# Side-chain replacements in a minibinder against a DUF4326 domain-containing protein

Target, a DUF4326 domain-containing protein: MCYVVNKYKTEFDVDIQRGTIWGNPHKDGTRTENIERFKNHLKDEIRRGNITREMLLSLHGKRLGCTCSPLPCHGDIIAVLVNKLAGTHTELDI

Starting binder: DEKELKEVMSNTKFRLRVRQILVNYLGLKNLNEFVFDYLVYRFYLLFKYFEKKYPGLSEDEIFKKLAEEFKNGEFAFIVKMLLKSQ

Structure prediction before any mutation:
């Protein structure tokens, strides 16, 4: 299973903070507003071909490093999408 | 850490309690299994957090606090967001 960890408290495999391709560019709103905006951002990046099925599947079984855990973050959206893709072998449709 | 996570994710009693909270207390129906599995992980994280924050609480009291967090607050939002992704 792909899942989010706090990068300062737990070993991680992939950094998902701002500045990476997995980063949430939205910082101006509340936590929930920024996560919602990230879902739309991720959808757009997939449509543009900037984030591919292979890139998402490469995260399968990996720990995503973020500073927000245990609070909700954009990494939760990524992790569930990756787990669904790996578990179903379906076409990428977010 | 990884060993403990595997034990929690395969713990039938813990998974049942999480499902009971999501379905019976929160009224969530037709949960996707990947969303449910991820929410078991999130319940585990919060359970460990509340154990440290409230060392005098019983297991049942901690689960009541977890149910409140997932009913009202930021975790209720993430549940709704994950369900929309199904």
């Amino acid at each position: 299973m792909c899942y989010v960890v706090n990068k300062y408290k737990t070993e991680f495999d992939v950094d998902i903070q701002r500045g990476t391709i997995w980063g949430n560019p939205h910082k101006d709103g509340t936590r929930t507003e920024n996560i919602e905006r990230f879902k739309n951002h991720l959808k757009d990046e997939i449509r543009r071909g900037n984030i591919t099925r292979e890139m998402l599947l490469s995260l399968h079984g990996k720990r995503l490093g973020c500073t927000c855990s245990p609070l909700p973050c954009h990494g939760d959206i990524i992790a569930v999408l990756v787990n669904k893709l790996a578990g179903t072998h379906t076409e990428l449709d977010i | 850490d990884e060993k403990e996570l595997k034990e929690v994710m395969s713990n039938t009693k813990f998974r049942l309690r999480v499902r009971q909270i999501l379905v019976n207390y929160l009224g969530l129906k037709n949960l996707n299994e990947f969303v449910f599995d991820y929410l078991v992980y999130r319940f585990y994280l919060l359970f460990k957090y509340f154990e440290k924050k409230y060392p005098g609480l019983s297991e049942d009291e901690i689960f009541k606090k977890l149910a409140e967090e997932f009913k009202n607050g930021e975790f209720a939002f993430i549940v709704k967001m994950l369900l929309k992704s199904q």

All structures and all effects of sequence changes described here are computed predictions, not measurements.

## Helix 3 and the surrounding positions

Predicted binding to the target under Y38K and R42K is severely impaired. In the starting binder, which remains the baseline, Tyr38 of helix 3 lies against target Tyr3, Ala79 and Val80 and hydrogen-bonds to Asp76. Binder Arg42 forms a salt bridge with the same aspartate and hydrogen-bonds to the backbone of target Pro70 and Leu71. With two lysines the model finds no reliable placement, so the loss cannot be traced to either one.

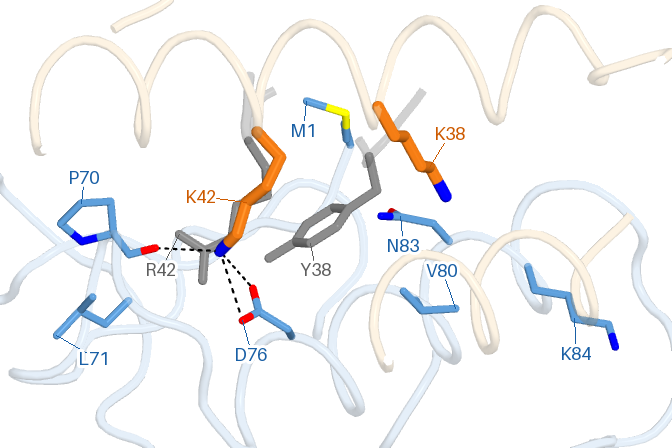
Y38K and R42K near target Pro70, Leu71, Asp76 and Val80, with old side chains in gray, new ones in orange and target residues in blue. Each close-up shows one of several predicted models, with close polar atoms joined by dashes; the text follows the consensus of the predictions, so the two can differ.

Per the model, binding after L16S and R42L moves upward, and this variant becomes the baseline. Position 16, in helix 2, has no stable target contact with either residue. Leu42 gives up the arginine's polar bonds and only grazes target Asp76, while binder Tyr38 gains contact with target Met1 and a hydrogen bond to the Val4 backbone. These contacts do not clearly explain the gain.

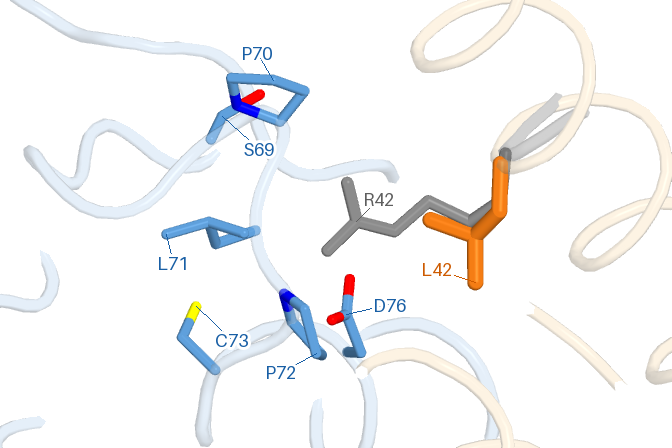
R42L beside target Pro70, Leu71 and Asp76.

When introduced into this binder, L45F and E74D have essentially no effect on predicted binding, and neither is kept. In helix 3, Phe45 rests on target Pro70, which the leucine hardly reached. Asp74, in a binder loop, turns a marginal contact with target Leu71 into a firmer one. Binder Leu82 loses target Ile77, so small gains and losses may cancel.

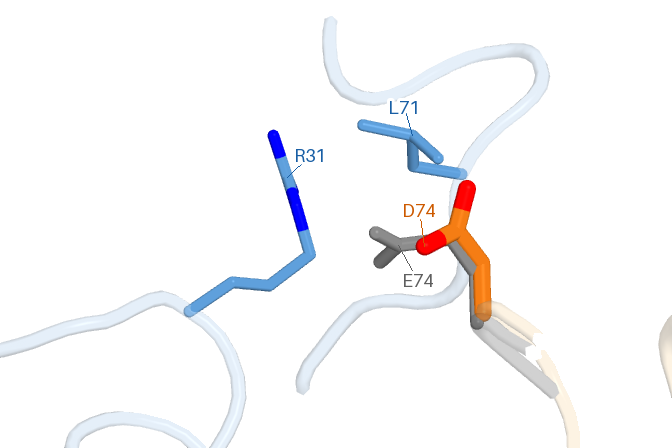
E74D with target Arg31 and Leu71.

Computed binding under F34Y is improved, and the tyrosine joins the baseline. In helix 3, Phe34 lies against target Asn83, Lys84, Gly87 and Thr88. Tyr34 trades Gly87 for Val80 and keeps the rest. A ring with a polar tip plausibly suits this partly polar surface, although no new hydrogen bond appears.

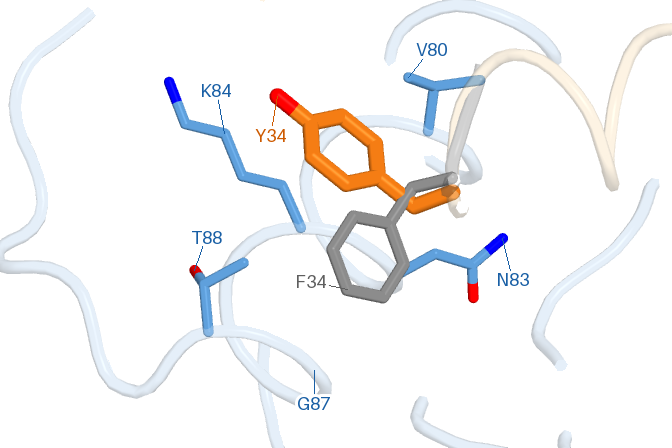
F34Y against target Val80, Asn83, Lys84, Gly87 and Thr88.

## Helix 5 and the chain ends

Relative to the baseline, modelled binding after L42N and F77L moves downward. Asn42 skims target Asp76 just as leucine does. In helix 5, Phe77 covers target Thr32, Ile35 and Glu36, whereas the smaller Leu77 misses Ile35, which binder Met81 picks up. The salt bridge between binder Glu2 and target Arg63 also disappears. Reduced coverage at position 77 may contribute, but the two replacements are not separated.

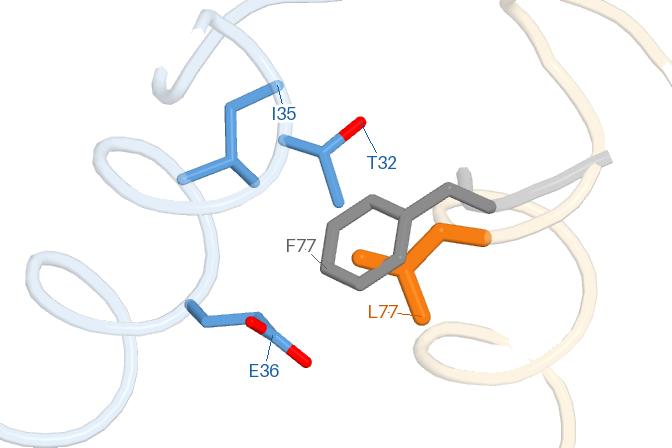
F77L with target Thr32, Ile35 and Glu36.

Introducing E2F and Q86Y is predicted to impair binding. Phe2, in helix 1, forfeits the salt bridge to target Arg63 for slight contact with Tyr3. At the binder's C-terminus, Gln86 scarcely meets target Lys84, while Tyr86 packs against Ile77, Val80 and Leu81 and hydrogen-bonds to the Ile77 backbone. Binder Ser85 loses its backbone hydrogen bond to target Lys84. The added packing apparently fails to offset the lost polar bonds.

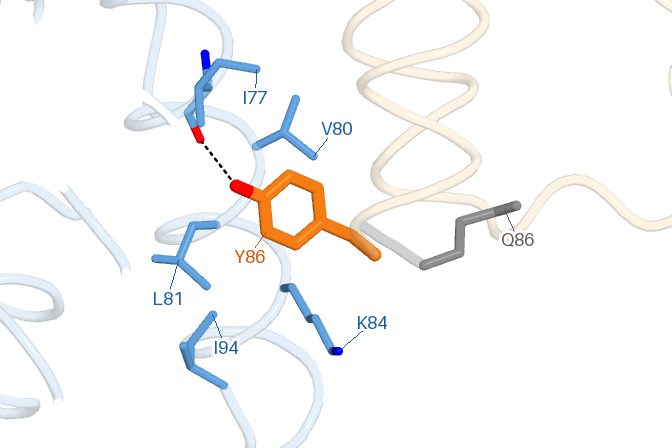
Q86Y near target Ile77, Val80, Leu81 and Lys84.

Predicted binding under Q86I alone is also impaired. The isoleucine reaches target Lys39, Leu42, Lys43 and Leu81, much more than the glutamine does. However, binder Ser85 loses its hydrogen bonds to target Lys39 and Lys84, and binder Tyr34 slips from Val80 to Gly87. A hydrophobic terminal residue seems to make its contacts at the expense of existing ones.

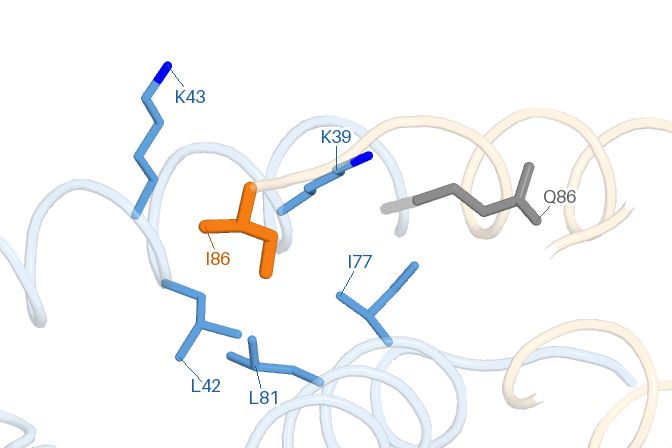
Q86I near target Lys39, Leu42, Lys43 and Leu81, with the old binder laid onto the new pose.

Per the model, binding after D37I and L82Y falls below the baseline. In helix 3, Ile37 packs against target Met1, which the aspartate only brushes. In helix 5, Leu82 sits on the hydrophobic target pair Ile77 and Val80, but the bulkier Tyr82 lies against Lys84 instead. The pose shifts, and binder Tyr34 loses target Val80 and Lys84. Leucine may fit this patch better, though either replacement could drive the movement.

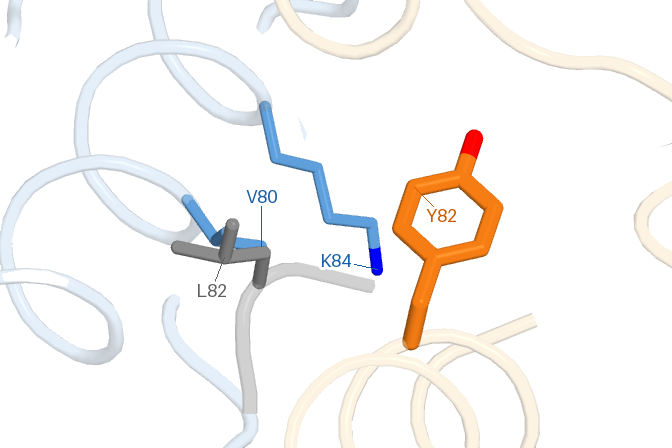
L82Y with target Val80 and Lys84, with the old binder laid onto the new pose.

Placed in this binder, D1L and M81F weaken computed binding. Leu1 gives the previously uninvolved N-terminus a contact with target Thr10. Met81 lies along target Glu36 and Lys39, whereas Phe81 occupies Val80 and Leu81 in a shifted pose. Binder Asn32 gains hydrogen bonds to the target backbone, but binder Met9 loses target Met1, and Tyr34 again loses Val80 and Lys84. The new contacts evidently do not compensate, and the baseline stands.

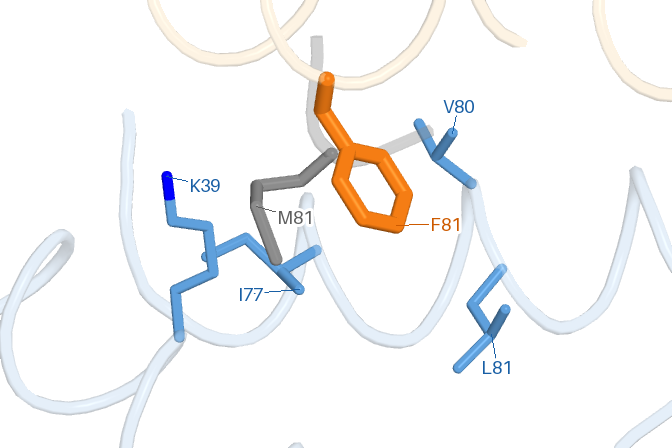
M81F near target Lys39, Val80 and Leu81, with the old binder laid onto the new pose.

## The target helix from Asp76 to Gly87

Modelled binding under Y34D is impaired. The short aspartate retains target Asn83 and Lys84 but not the tyrosine's contacts with Val80 and Thr88, and it forms no salt bridge with the lysine. The bridge from binder Glu2 to target Arg63 is lost too. This site appears to reward a broad ring more than a complementary charge.

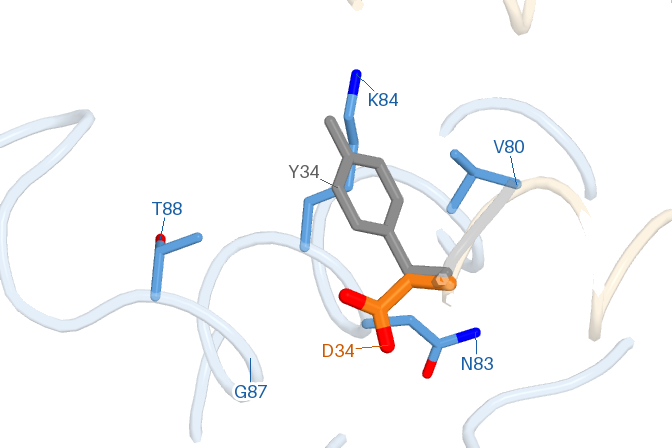
Y34D against target Val80, Asn83, Lys84 and Thr88.

According to the model, binding after Y38E moves sharply downward. Tyr38 spans target Met1, Tyr3, Ala79 and Val80 while hydrogen-bonding to Asp76. Glutamate touches only Asp76 and Val80 and brings its negative charge close to that of the aspartate. Lost aromatic packing and charge repulsion are the likely causes.

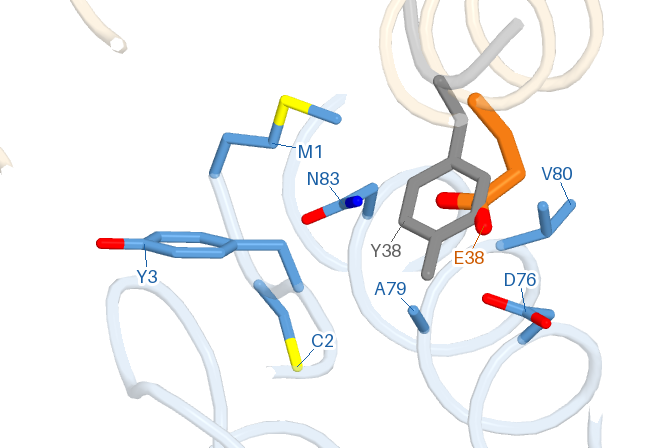
Y38E among target Met1, Tyr3, Asp76, Ala79 and Val80.

When introduced together, E2S and I78R greatly impair predicted binding. Ser2 loses the salt bridge to target Arg63. In helix 5, Ile78 packs against target Pro72 and Asp76, and Arg78 keeps both while adding a salt bridge to Asp76 and hydrogen bonds to Ser69 and the Pro70 backbone. Elsewhere, binder Glu74 loses its bridge to target Arg31, and binder Tyr49 leaves Pro70. The arginine may disturb its neighbors, but its share of the loss is unresolved.

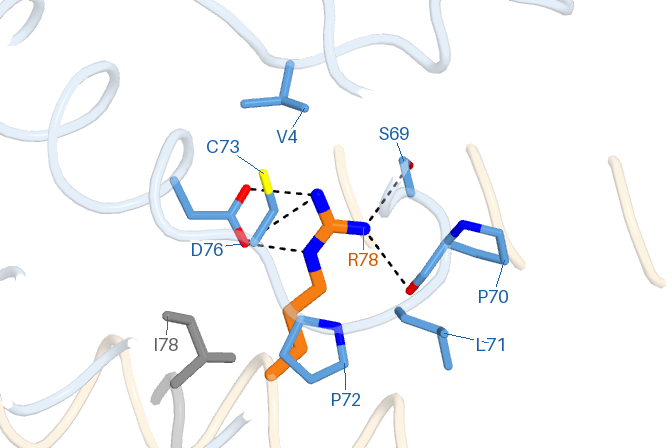
I78R near target Ser69, Pro70, Pro72 and Asp76.

Computed binding under L42R and K80D is improved, and this variant becomes the baseline. Where Leu42 only grazes target Asp76, arginine restores the salt bridge and the hydrogen bonds to the Pro70 and Leu71 backbone. Position 80, in helix 5, has no lasting target contact before or after. The pose shifts: binder Asn32 hydrogen-bonds to the backbone of target Asn83 and Lys84 and touches Gly87, while binder Tyr34 leaves Val80, Lys84 and Thr88. Arginine is a plausible contributor, but its earlier removal also accompanied a gain, so the partner replacements or the pose may matter.

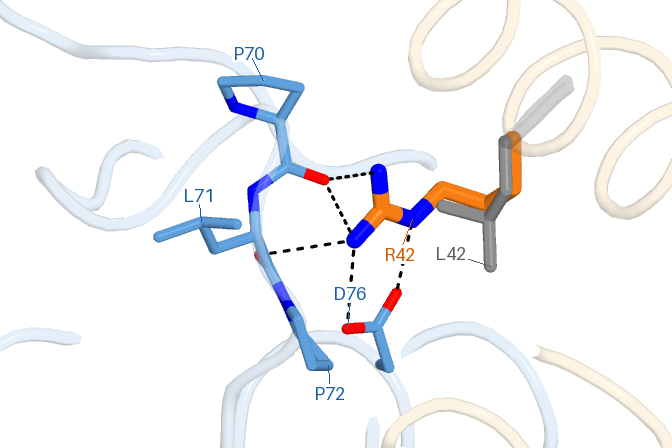
L42R with target Pro70, Leu71, Pro72 and Asp76.

## Around the target loop from Pro70 to Pro72

Against this baseline, predicted binding after R42I and F77D drops steeply. Ile42 cannot make the arginine's polar bonds and hardly reaches target Asp76. Phe77, which now sits among target Ile35, Pro72, Asp76 and Ile77, gives way to an aspartate that contacts only Thr32, to which it hydrogen-bonds. The pose shifts and binder Asn32 loses its contacts. Removing polar bonds and hydrophobic packing at once probably accounts for the size of the effect.

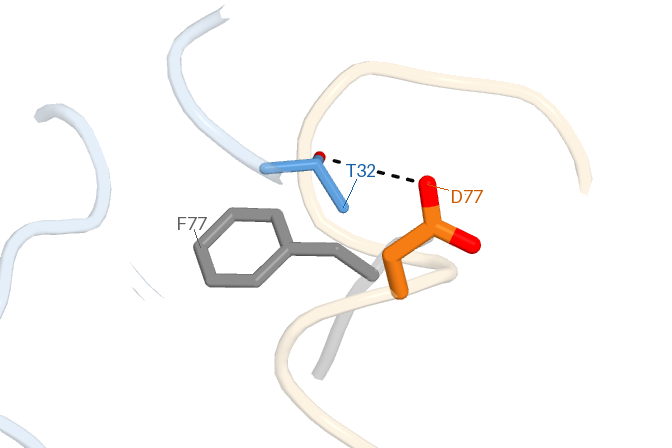
F77D with target Thr32, with the old binder laid onto the new pose.

Introducing F75L and M81L, both in helix 5, strongly impairs modelled binding. Phe75 covers target Leu71 and Pro72, but leucine keeps only Pro72. Met81 now touches target Ile77 and Val80, but leucine keeps only Ile77. The binder again moves, breaking the hydrogen bonds of its Asn32. Both replacements are hydrophobic, which suggests that shape and reach matter at one or both sites.

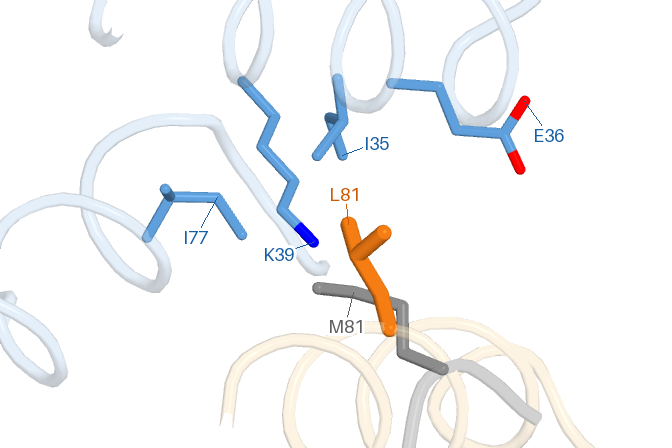
M81L near target Ile35, Glu36, Lys39 and Ile77, with the old binder laid onto the new pose.

Predicted binding under Y41L and R42Y is severely impaired. In helix 3, Leu41 preserves the tyrosine's packing on target Met1 and Tyr3 but has no hydroxyl to bond to the Val4 backbone. Tyr42 keeps a hydrogen bond to the target Pro70 backbone, yet loses the one to Leu71 and the bridge to Asp76. The pose shifts and binder Asn32 disengages. The combined loss of polar bonds is a likely explanation.

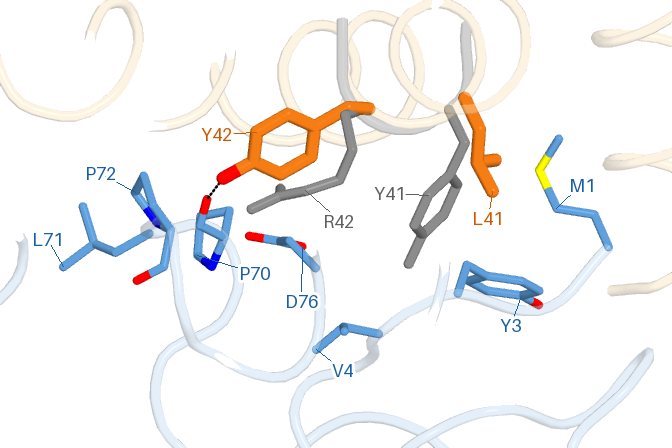
Y41L and R42Y with target Met1, Tyr3, Val4, Pro70, Leu71 and Asp76.

Per the model, binding after R42K and E74Y moves downward. Lys42 retains the salt bridge to target Asp76 but neither backbone hydrogen bond, consistent with a single amino group having less reach than arginine's broad guanidinium. Tyr74 exchanges the glutamate's bridge to target Arg31 for faint contact with Thr32 and Pro72. Either loss could be responsible.

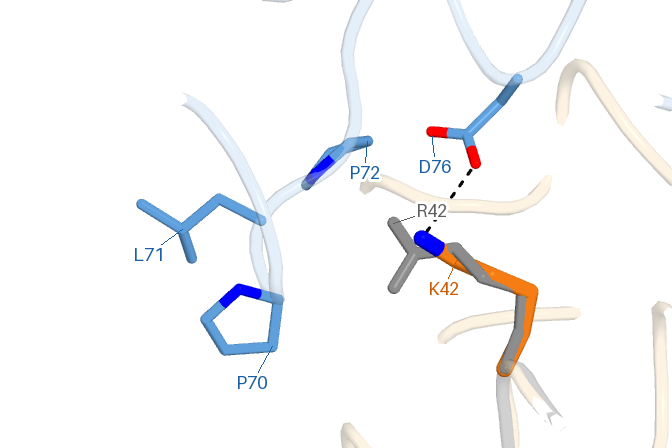
R42K with target Pro70, Leu71, Pro72 and Asp76.

Introduced alone, R42F impairs computed binding. The ring rests on target Asp76 but supplies neither charge nor hydrogen bonds. Binder Tyr34 and Tyr38 also lose target Met1, and binder Tyr41 loses its bond to the Val4 backbone. In this baseline, arginine appears to help position the neighboring tyrosines as well as making its own bonds.

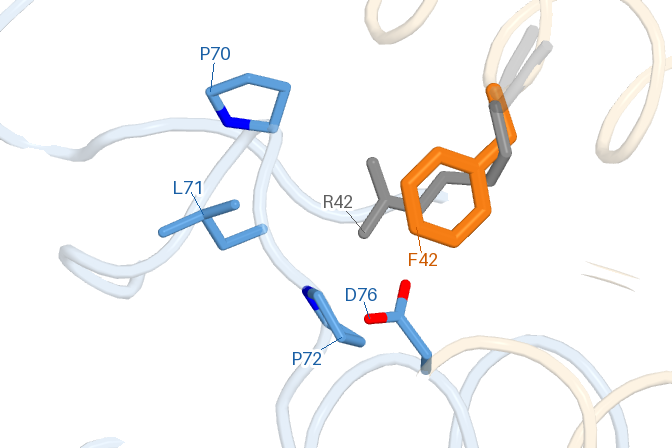
R42F with target Pro70, Leu71, Pro72 and Asp76.

## The complete interface

The best design is the baseline established by L42R and K80D. It differs from the start by L16S, F34Y and K80D, with Arg42 restored. Its interface is confidently modelled, and its predicted binding is far better than that of the starting binder.

Final binder: DEKELKEVMSNTKFRSRVRQILVNYLGLKNLNEYVFDYLVYRFYLLFKYFEKKYPGLSEDEIFKKLAEEFKNGEFAFIVDMLLKSQ

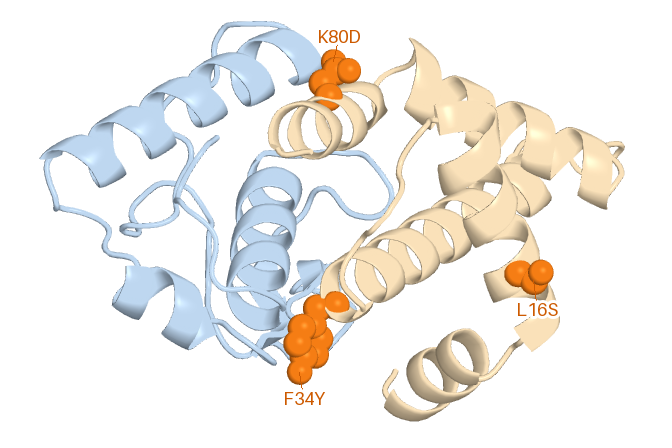
The final complex, with the target in pale blue, the binder in pale orange and side chains that differ from the start as orange spheres.

The predictions favor a binder whose helix 3 surrounds target Asp76 and the nearby surface with rings and hydrogen-bonding groups. Single replacements support tyrosine over phenylalanine or aspartate at position 34, near target Asn83, and tyrosine over glutamate at 38, between target Tyr3 and Val80. In the final pose they also support arginine over phenylalanine at 42, where it links target Asp76 to the Pro70–Leu71 backbone, although leucine serves in earlier baselines.

Paired replacements point less firmly to keeping binder Tyr41 for its bond to target Val4, and Glu2 and Glu74 opposite target Arg63 and Arg31. They also favor a hydrophobic helix 5, with Phe75 on target Leu71 and Pro72, Phe77 against Ile35, Ile78 beside Asp76, and Met81 and Leu82 on Val80. The predictions disfavor a negative charge at binder position 38, a hydrophobic residue at 86, smaller side chains at 75 and 77, and added bulk that gains local contacts while displacing established ones.